A tyrosine set on a β-strand, in the company of many acidic side chains, marked the site studied here on a beta-lactamase-inhibitor-like, PepSY-like protein from Cytophagales. All structures were modelled, and every statement about binding was a prediction drawn from them, not a measurement.

Target sequence, possibly a single domain: MQTSQPQPNSTEENEITLGVGMGPLKFGATQDEVRALMGEPEEIEESEEDDEFEHQAWNYLEEGYSLYFDREDDYRLSCIETDHPGLRIFGEPIHGKSVKEIQDLMSRHGLSSTEMEKMEEGAVRLSYEKEMIDLYFDEDELQFVNFGVFINDDLDVQWPA

Starting 63-residue minibinder: ELSKKQKRYLKRLFKMLLGLLRRIRRKKKNDDDDDDDEEKLEKLEKQFLKSYEKEKEKLLKKQ

Backbone model:
């Protein structure tokens, strides 16, 4: 009997769709739905109790995913963080790319970063605030990305359909 | 007071800090201990926390 877990390195499985998710993972999924799709995480990290920021992080260490479920969202998937080497956005691979290469890629798709923070030791954080995606670089190579569901200022979370 | 969107952005930034620390701890476990690496890691952690607080202050000023 075939398992329901996604295959690693599939281009569809690791495609970021801004505001929606990554491959078959959709923002708004319940923890049970994610477990059915991805299997048990190797590690679950829980925040300290905090009414505003209580969450769980499900770490899939082999795949390099961290999936976040916040109490304020009734523990529905709202944020994905990943360093998977097969990661793509707009159908283009991004693993190991430089800050310039990512900026050019995003610019070709009409997006401009809202912030670029240079940190000590040559680290850079590139932020696309409207697109709810941040990218972390070390030694001018992309290390991991963090992206989340869209939010309106005056409305609740924009859960994808 | 911060908007809902600004609060969620700050929470995502804090999640990135958690992700960075997670990756640093994994790297430290796999390599032999190196005193220079520990100092570098502590420096990066402090800088990231400082960046988080600076961003929070910037967003509060937009209010």
């Amino acid at each position: 009997m075939q398992t329901s877990q996604p295959q690693p390195n599939s281009t569809e499985e690791n495609e970021i769709t801004l505001g929606v998710g990554m491959g078959p993972l959709k923002f708004g999924a319940t923890q049970d739905e994610v477990r059915a799709l991805m299997g048990e995480p190797e590690e679950i990290e829980e925040s300290e109790e905090d009414d505003e920021f209580e969450h769980q992080a499900w770490n899939y260490l082999e795949e390099g995913y961290s999936l976040y479920f916040d109490r304020e969202d009734d523990y529905r998937l709202s944020c994905i963080e990943t360093d998977h080497p097969g990661l793509r956005i707009f159908g283009e691979p991004i693993h190991g790319k430089s800050v310039k290469e990512i900026q050019d890629l995003m610019s070709r798709h009409g997006l401009s970063s809202t912030e670029m923070e240079k940190m000590e030791e040559g680290a850079v954080r590139l932020s696309y605030e409207k697109e709810m995606i941040d990218l972390y670089f070390d030694e001018d190579e992309l290390q991991f990305v963090n992206f989340g569901v869209f939010i309106n200022d005056d409305l609740d979370v924009q859960w994808p359909a | 007071e911060l908007s809902k969107k600004q609060k969620r952005y700050l929470k995502r930034l804090f999640k990135m800090l958690l992700g960075l620390l997670r990756r640093i701890r994994r790297k430290k476990k796999n390599d032999d201990d190196d005193d220079d690496d520990e100092e570098k890691l502590e420096k990066l952690e402090k800088q990231f926390l400082k960046s988080y607080e600076k961003e929070k202050e910037k967003l509060l000023k937009k209010q």

The binder's first helix lay against the target's strands, presenting Lys15 to that tyrosine, Tyr68, and Met16 and Leu20 to target Tyr136 and Phe144. Its second helix met the target between Glu115 and Glu120. Each mutant carried replacements in the binder and was compared with its parent, the best design at that point, termed the incumbent.

Introduced into the starting design, Leu13Asp, Lys15Leu, Gly19Arg and Lys40Asn produced a loss in predicted binding. Binder Leu13 had rested against target Arg125, and Lys15 had formed a salt bridge with target Asp70, which leucine could not replace. The other two positions had only grazed the target. The mutant could not be placed reliably, so the cause remained open.

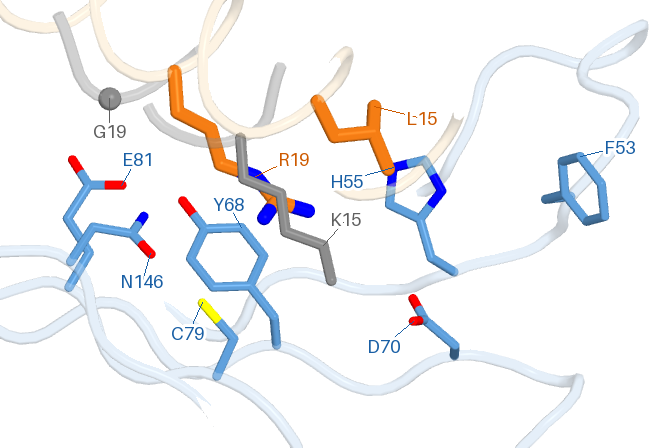
Lys15Leu and Gly19Arg are shown with old side chains in gray, new ones in orange and target residues, including Tyr68, Asp70 and Glu81, in blue. Throughout, dashed lines are the polar contacts of just the one model drawn; the description keeps to bonds found in a majority of the models.

Lys15Arg was examined alone, and predicted binding was diminished by it. Arginine kept the contacts with target Tyr68 and Asp70 and hydrogen-bonded to Ser78, but gave up packing against Phe53 and Cys79. The binder shifted, and its Arg12 lost a salt bridge to target Asp134. Preserving the charge was apparently not enough at this partly nonpolar site.

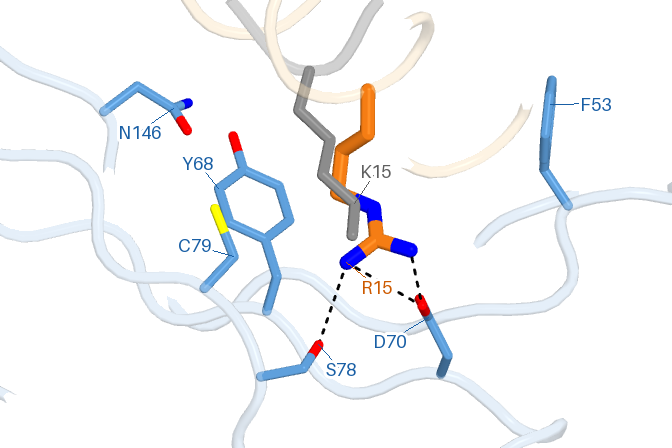
Lys15Arg is shown with target Phe53, Tyr68, Asp70, Ser78 and Cys79.

The modelled affinity of the Tyr9Trp mutant was lower than the incumbent's. On the first helix, Tyr9 had hydrogen-bonded to target Arg125, whereas tryptophan lay against target Glu129, Met132 and Asp134. The larger ring may not have compensated for the missing hydrogen bond.

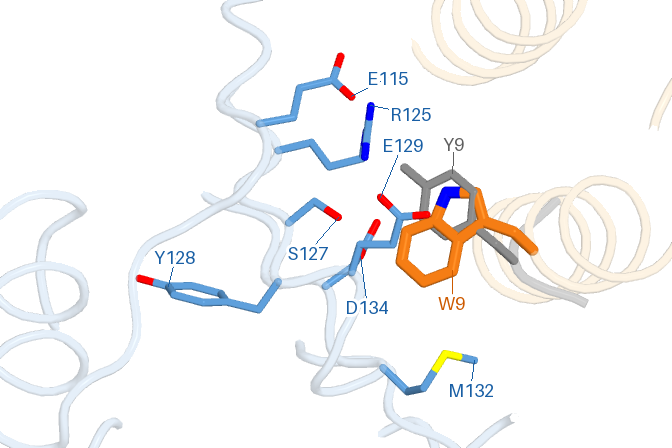
Tyr9Trp is shown with target Arg125, Glu129, Met132 and Asp134.

The joint effect of Lys5Glu, Lys15Met and Gln47Thr on computed binding was strongly negative. The original residues had contacted target Ile151, Asp70 and the Glu120 backbone, respectively. No dependable model of the complex emerged, but removing two positive charges and adding a negative one plausibly disfavored so acidic a surface.

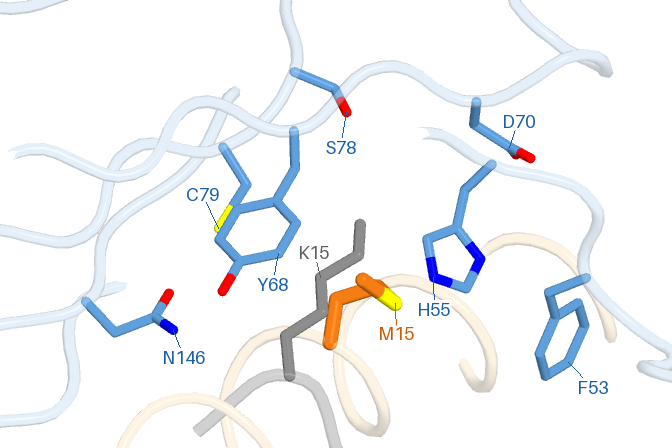
Lys15Met is shown with target Phe53, Tyr68, Asp70 and Cys79.

Placed together in the incumbent, Lys15Asn, Met16His, Leu18Tyr and Arg23Lys weakened predicted binding. In a shifted pose, binder Asn15 retained only target Tyr68, and His16 only target Tyr136. Binder Lys23 failed to reproduce arginine's salt bridges to target Glu81 and Asp83, while Tyr18 found no lasting partner. Contacts thus thinned at several points along the first helix.

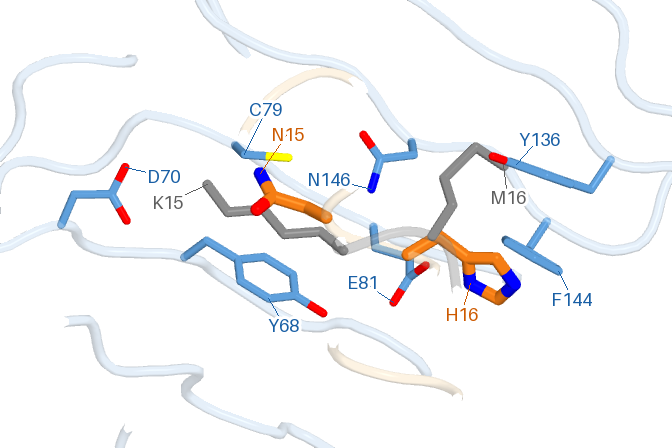
Met16His and Lys15Asn are shown with target Tyr68, Asp70, Tyr136 and Phe144.

When Arg8Lys, Lys40His and Phe48Lys were examined, predicted binding was greatly diminished. Binder Arg8 had paired with target Glu72 and Asp73, and Phe48, on the second helix, had packed against target Met119 and Tyr136. A charge in that hydrophobic contact may have been costly, although the mutant's placement was too uncertain to tell.

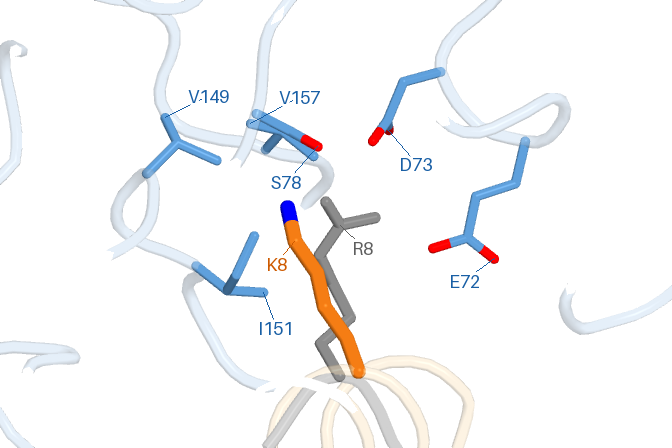
Arg8Lys, laid onto the earlier design's pose, is shown with target Glu72, Asp73 and Ile151.

The modelled affinity of the Lys58Arg mutant was higher, and it became the incumbent. Near the end of the second helix, the salt bridge moved from target Glu115 to Glu129, perhaps because arginine's longer reach and broader charged group allowed better pairing. The gain came even though binder Glu55 now lay near the like-charged target Glu129.

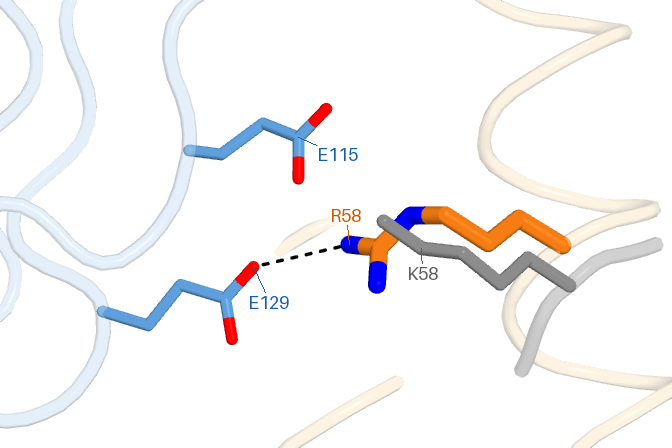
Lys58Arg is shown with target Glu115 and Glu129.

The effect of Lys5Glu, Arg12Glu, Met16Ala and Gly19Tyr on computed binding was strongly negative. Binder Arg12 had formed a salt bridge with target Asp134 and hydrogen bonds with Asn146, while Met16 had packed against both and against target Tyr136 and Phe144. Charge reversal, lost packing and new bulk at position 19 could each have contributed, and no reliable pose was available to separate them.

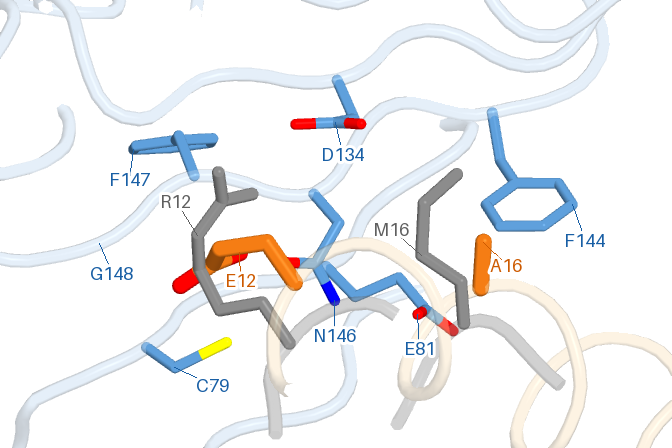
Arg12Glu and Met16Ala, laid onto the earlier design's pose, are shown with target Asp134, Phe144 and Asn146.

Introduced into the incumbent, Tyr9Leu, Lys15Tyr, Leu20Ala and Ser51Arg produced a large loss in predicted binding. The set removed binder groups that had hydrogen-bonded to target Arg125 and Glu117, and shortened the leucine that had covered target Tyr136 and Phe144. Because the complex could not be modelled with confidence, the part played by tyrosine at position 15 was unresolved.

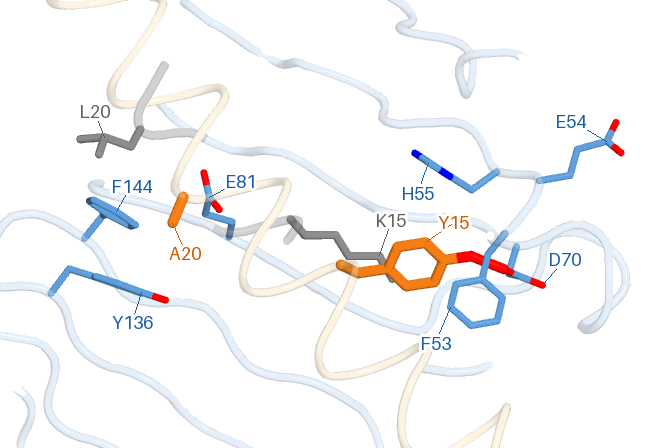
Lys15Tyr and Leu20Ala are shown with target Phe53, Asp70, Tyr136 and Phe144.

Phe14Tyr, Lys15Tyr, Leu17Ile and Leu18Gly were examined together; predicted binding was enhanced, and all four were carried forward. Binder Tyr15 packed against target His55 and Tyr68 and replaced the salt bridge to Asp70 with a hydrogen bond. A ring tipped with a hydroxyl plausibly suited this mixture of aromatic and acidic neighbors, although its contribution was not isolated. Binder Tyr14 stayed against target Phe53, and positions 17 and 18 made no persistent contact. Elsewhere, binder Lys11 gained a salt bridge to target Asp70, possibly taking over the role of Lys15.

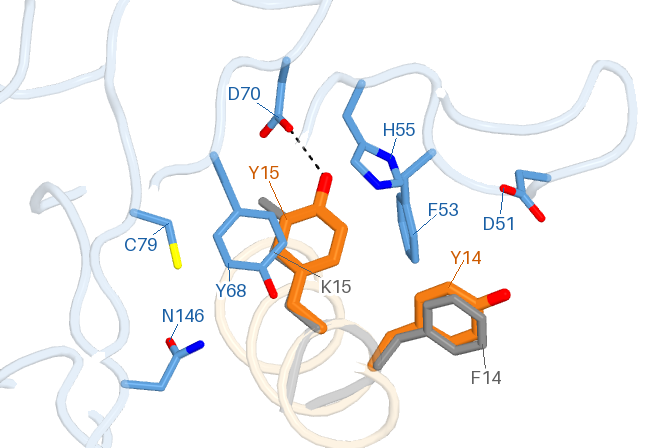
Lys15Tyr and Phe14Tyr are shown with target Phe53, His55, Tyr68 and Asp70.

The modelled affinity of the Leu13Arg mutant was far lower than that of the new incumbent. Where leucine had packed against target Arg125, two positive charges now lay close together. The pose shifted, and binder Lys4, Lys5 and Arg8 all left target Ile151. Repulsion may have contributed, at least with the neighboring binder residues unchanged.

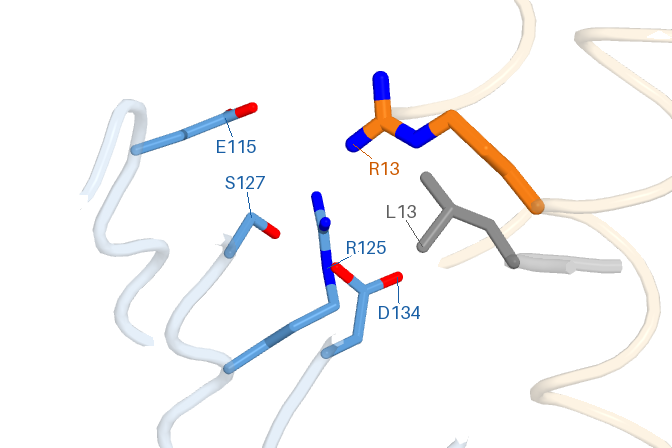
Leu13Arg is shown with target Glu115, Arg125, Ser127 and Asp134.

The effect of Lys4Arg on computed binding was neutral, and it was not retained. Both side chains, near the start of the first helix, lay against target Leu155 and hydrogen-bonded to its backbone. Arginine lost the contact with target Ile151, while binder Gln47 gained a hydrogen bond to target Glu120.

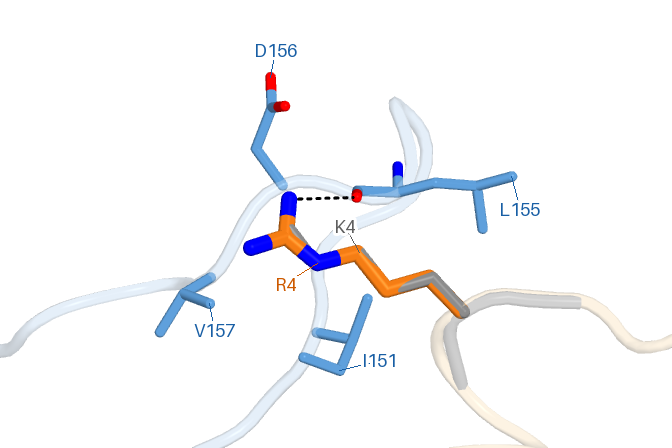
Lys4Arg is shown with target Ile151, Leu155, Asp156 and Val157.

Introduced into the incumbent, Lys11Arg produced no net change in predicted binding and was set aside. Arginine reproduced lysine's packing against target Phe53 and its salt bridges to Asp70 and Glu72, suggesting that either long, basic side chain served.

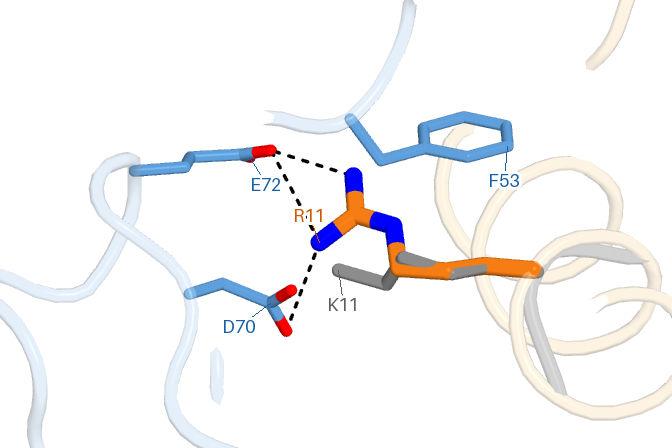
Lys11Arg is shown with target Phe53, Asp70 and Glu72.

Met16Leu was examined next, and predicted binding was diminished by it. Methionine had reached target Asp134, Phe144 and Asn146, whereas leucine touched only Phe144; binder Arg22 also lost its hydrogen bond to target Asn59. As both side chains were hydrophobic, methionine's length and unbranched flexibility probably made the difference.

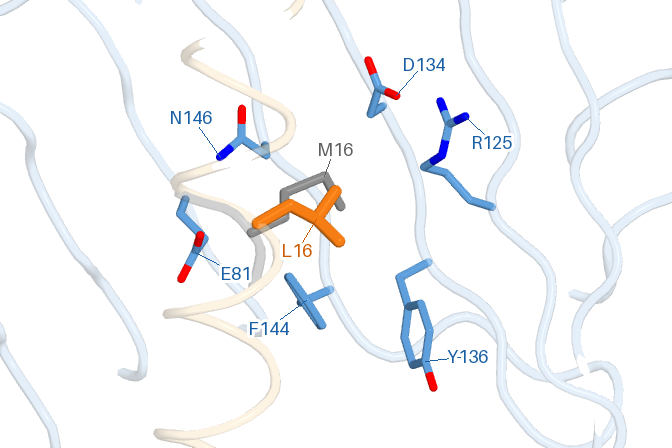
Met16Leu is shown with target Asp134, Phe144 and Asn146.

For the mutant carrying Lys11Leu, Arg23Met and Lys56Ser, modelled affinity was lower than the incumbent's. Binder Leu11 still met target Phe53, and Met23 found target Tyr136 and Gln143, but the salt bridges from these positions to target Asp70, Glu72, Glu81 and Asp83 were gone. Binder Lys56 had scarcely reached the target. Nonpolar packing seemed a poor substitute for charge pairing at these acidic patches.

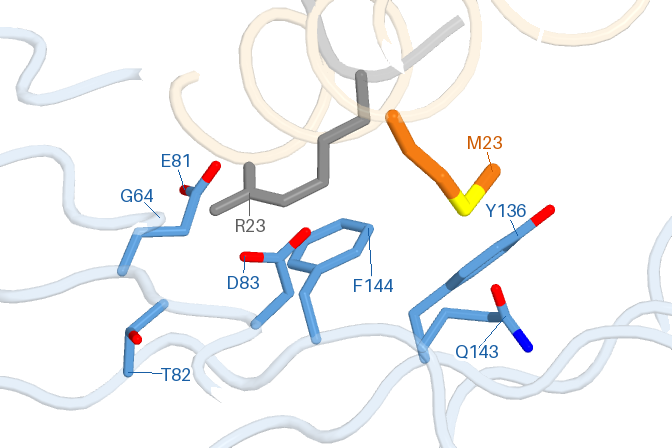
Arg23Met is shown with target Glu81, Asp83, Tyr136 and Gln143.

The combined effect of Lys11Arg, Arg12Ser and Leu13Arg on computed binding was positive, and this mutant became the incumbent. The binder adopted a shifted pose in which its Arg11 paired with target Asp73 as well as Asp70 and Glu72. Binder Ser12 surrendered arginine's extensive network and touched only target Met132, while Arg13, though near target Arg125, packed against target Glu129. Binder Lys5 and Gln6 now met target Leu155.

Individually, Lys11Arg had been neutral and Leu13Arg strongly unfavorable in the predictions. The small, uncharged serine may have given the helix room to resettle and accommodate Arg13, but Arg12Ser was never tried alone, so the gain belonged to the combination.

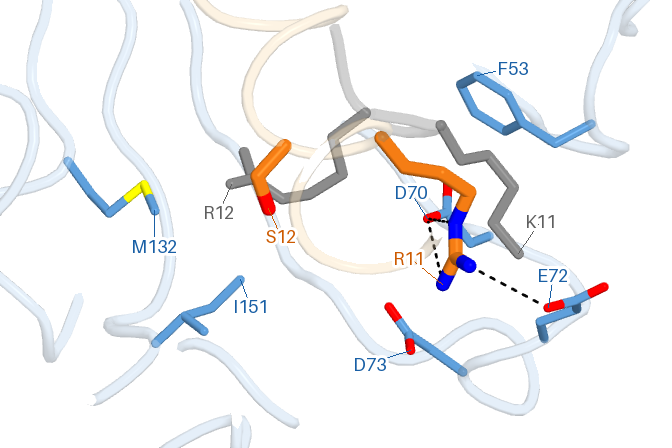
Arg12Ser and Lys11Arg are shown with target Asp70, Glu72, Asp73 and Met132, the old binder being laid onto the new pose.

Introduced into this incumbent, Lys5Val, Gly18Tyr and Tyr52Lys produced a large loss in predicted binding. Binder Lys5 had formed a salt bridge with target Asp156, and binder Tyr52 had hydrogen-bonded to target Glu52. Binder Gly18 had just brushed target Tyr136, where a large ring might not have fitted. No trustworthy pose was obtained to distinguish these explanations.

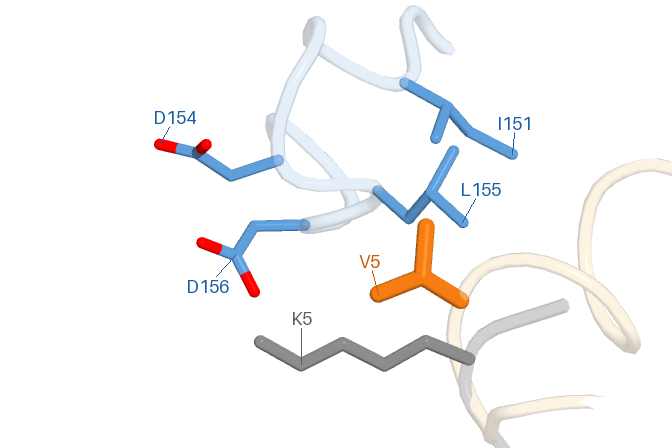
Lys5Val, laid onto the earlier design's pose, is shown with target Ile151, Leu155 and Asp156.

When Ile17Val, Arg23Gln, Tyr52Gln and Arg58Thr were examined, predicted binding was greatly diminished. The binder moved, its Val17 making a backbone hydrogen bond to target Glu81 instead of Tyr136, and its Gln23 leaving target Asp83 and Phe144 for Leu61, Tyr65 and Ser66. On the second helix, Gln52 and Thr58 lost hold of target Glu52 and Glu129. The new contacts apparently did not offset the loss of anchors on both helices.

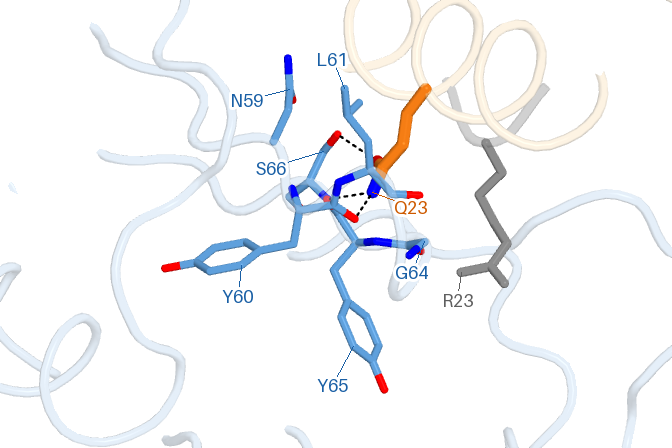
Arg23Gln is shown with target Leu61, Tyr65 and Ser66, the old binder being laid onto the new pose.

With Arg8Lys, Met16Pro, Arg22Phe and Leu59Phe, modelled affinity was far lower than the incumbent's. In an altered pose, binder Pro16 lacked methionine's contacts with target Cys79, Asp134 and Phe147; having no amide hydrogen, it may also have disturbed the helix. Binder Phe22 exchanged a salt bridge to target Glu81 and a hydrogen bond to Tyr68 for packing against Leu61. Binder Lys8 still paired with target Asp73, and Phe59 reached target Leu155, without rescuing the mutant.

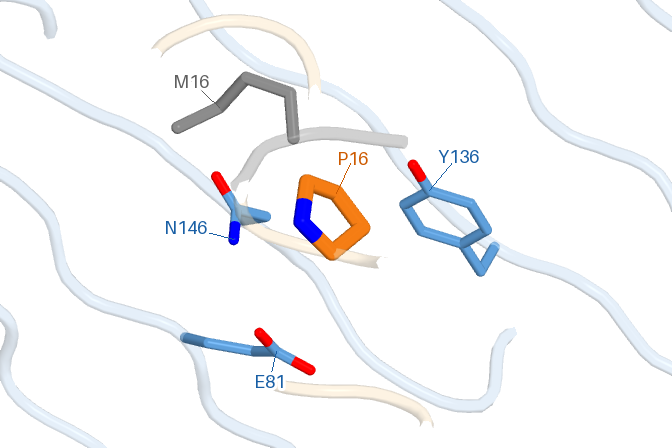
Met16Pro is shown with target Glu81, Tyr136 and Asn146, the old binder being laid onto the new pose.

The best design overall carried Lys11Arg, Arg12Ser, Leu13Arg, Phe14Tyr, Lys15Tyr, Leu17Ile, Leu18Gly and Lys58Arg. Its interface was modelled with confidence, and its predicted binding was far better than that of the starting design.

Final sequence: ELSKKQKRYLRSRYYMIGGLLRRIRRKKKNDDDDDDDEEKLEKLEKQFLKSYEKEKERLLKKQ

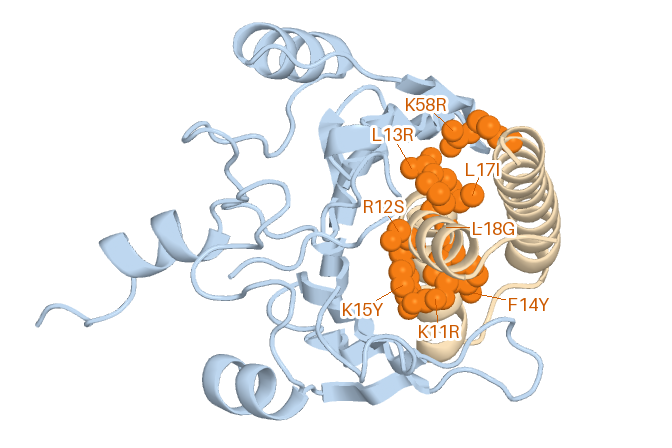
The whole final complex is shown with the target in pale blue, the binder in pale orange and side chains that differ from the start as orange spheres.

Taken together, the predictions favored a first helix with a hydrophobic and aromatic center flanked by basic residues. At the center, binder Tyr15 met target Phe53, Tyr68 and Asp70, a flexible Met16 reached target Asp134 and Asn146, and Leu20 covered target Tyr136 and Phe144. Long, positive side chains at binder positions 5, 8 and 11 engaged target Asp156 and the Asp70, Glu72 and Asp73 cluster, while arginines at 22, 23 and 26 engaged the patch formed by target Glu45, Glu81 and Asp83. On the second helix, arginine was preferred to lysine at position 58, and Gln47, Ser51 and Tyr52 supplied hydrogen bonds.

The predictions disfavored tryptophan at binder position 9, arginine at 15 and leucine at 16, as well as sets that added acidic residues to the first helix, removed Arg23 or gave up hydrophobic bulk at 20 or 48. Arginine at position 13 was favored only together with Arg11 and Ser12, a reason to choose those three positions as a unit.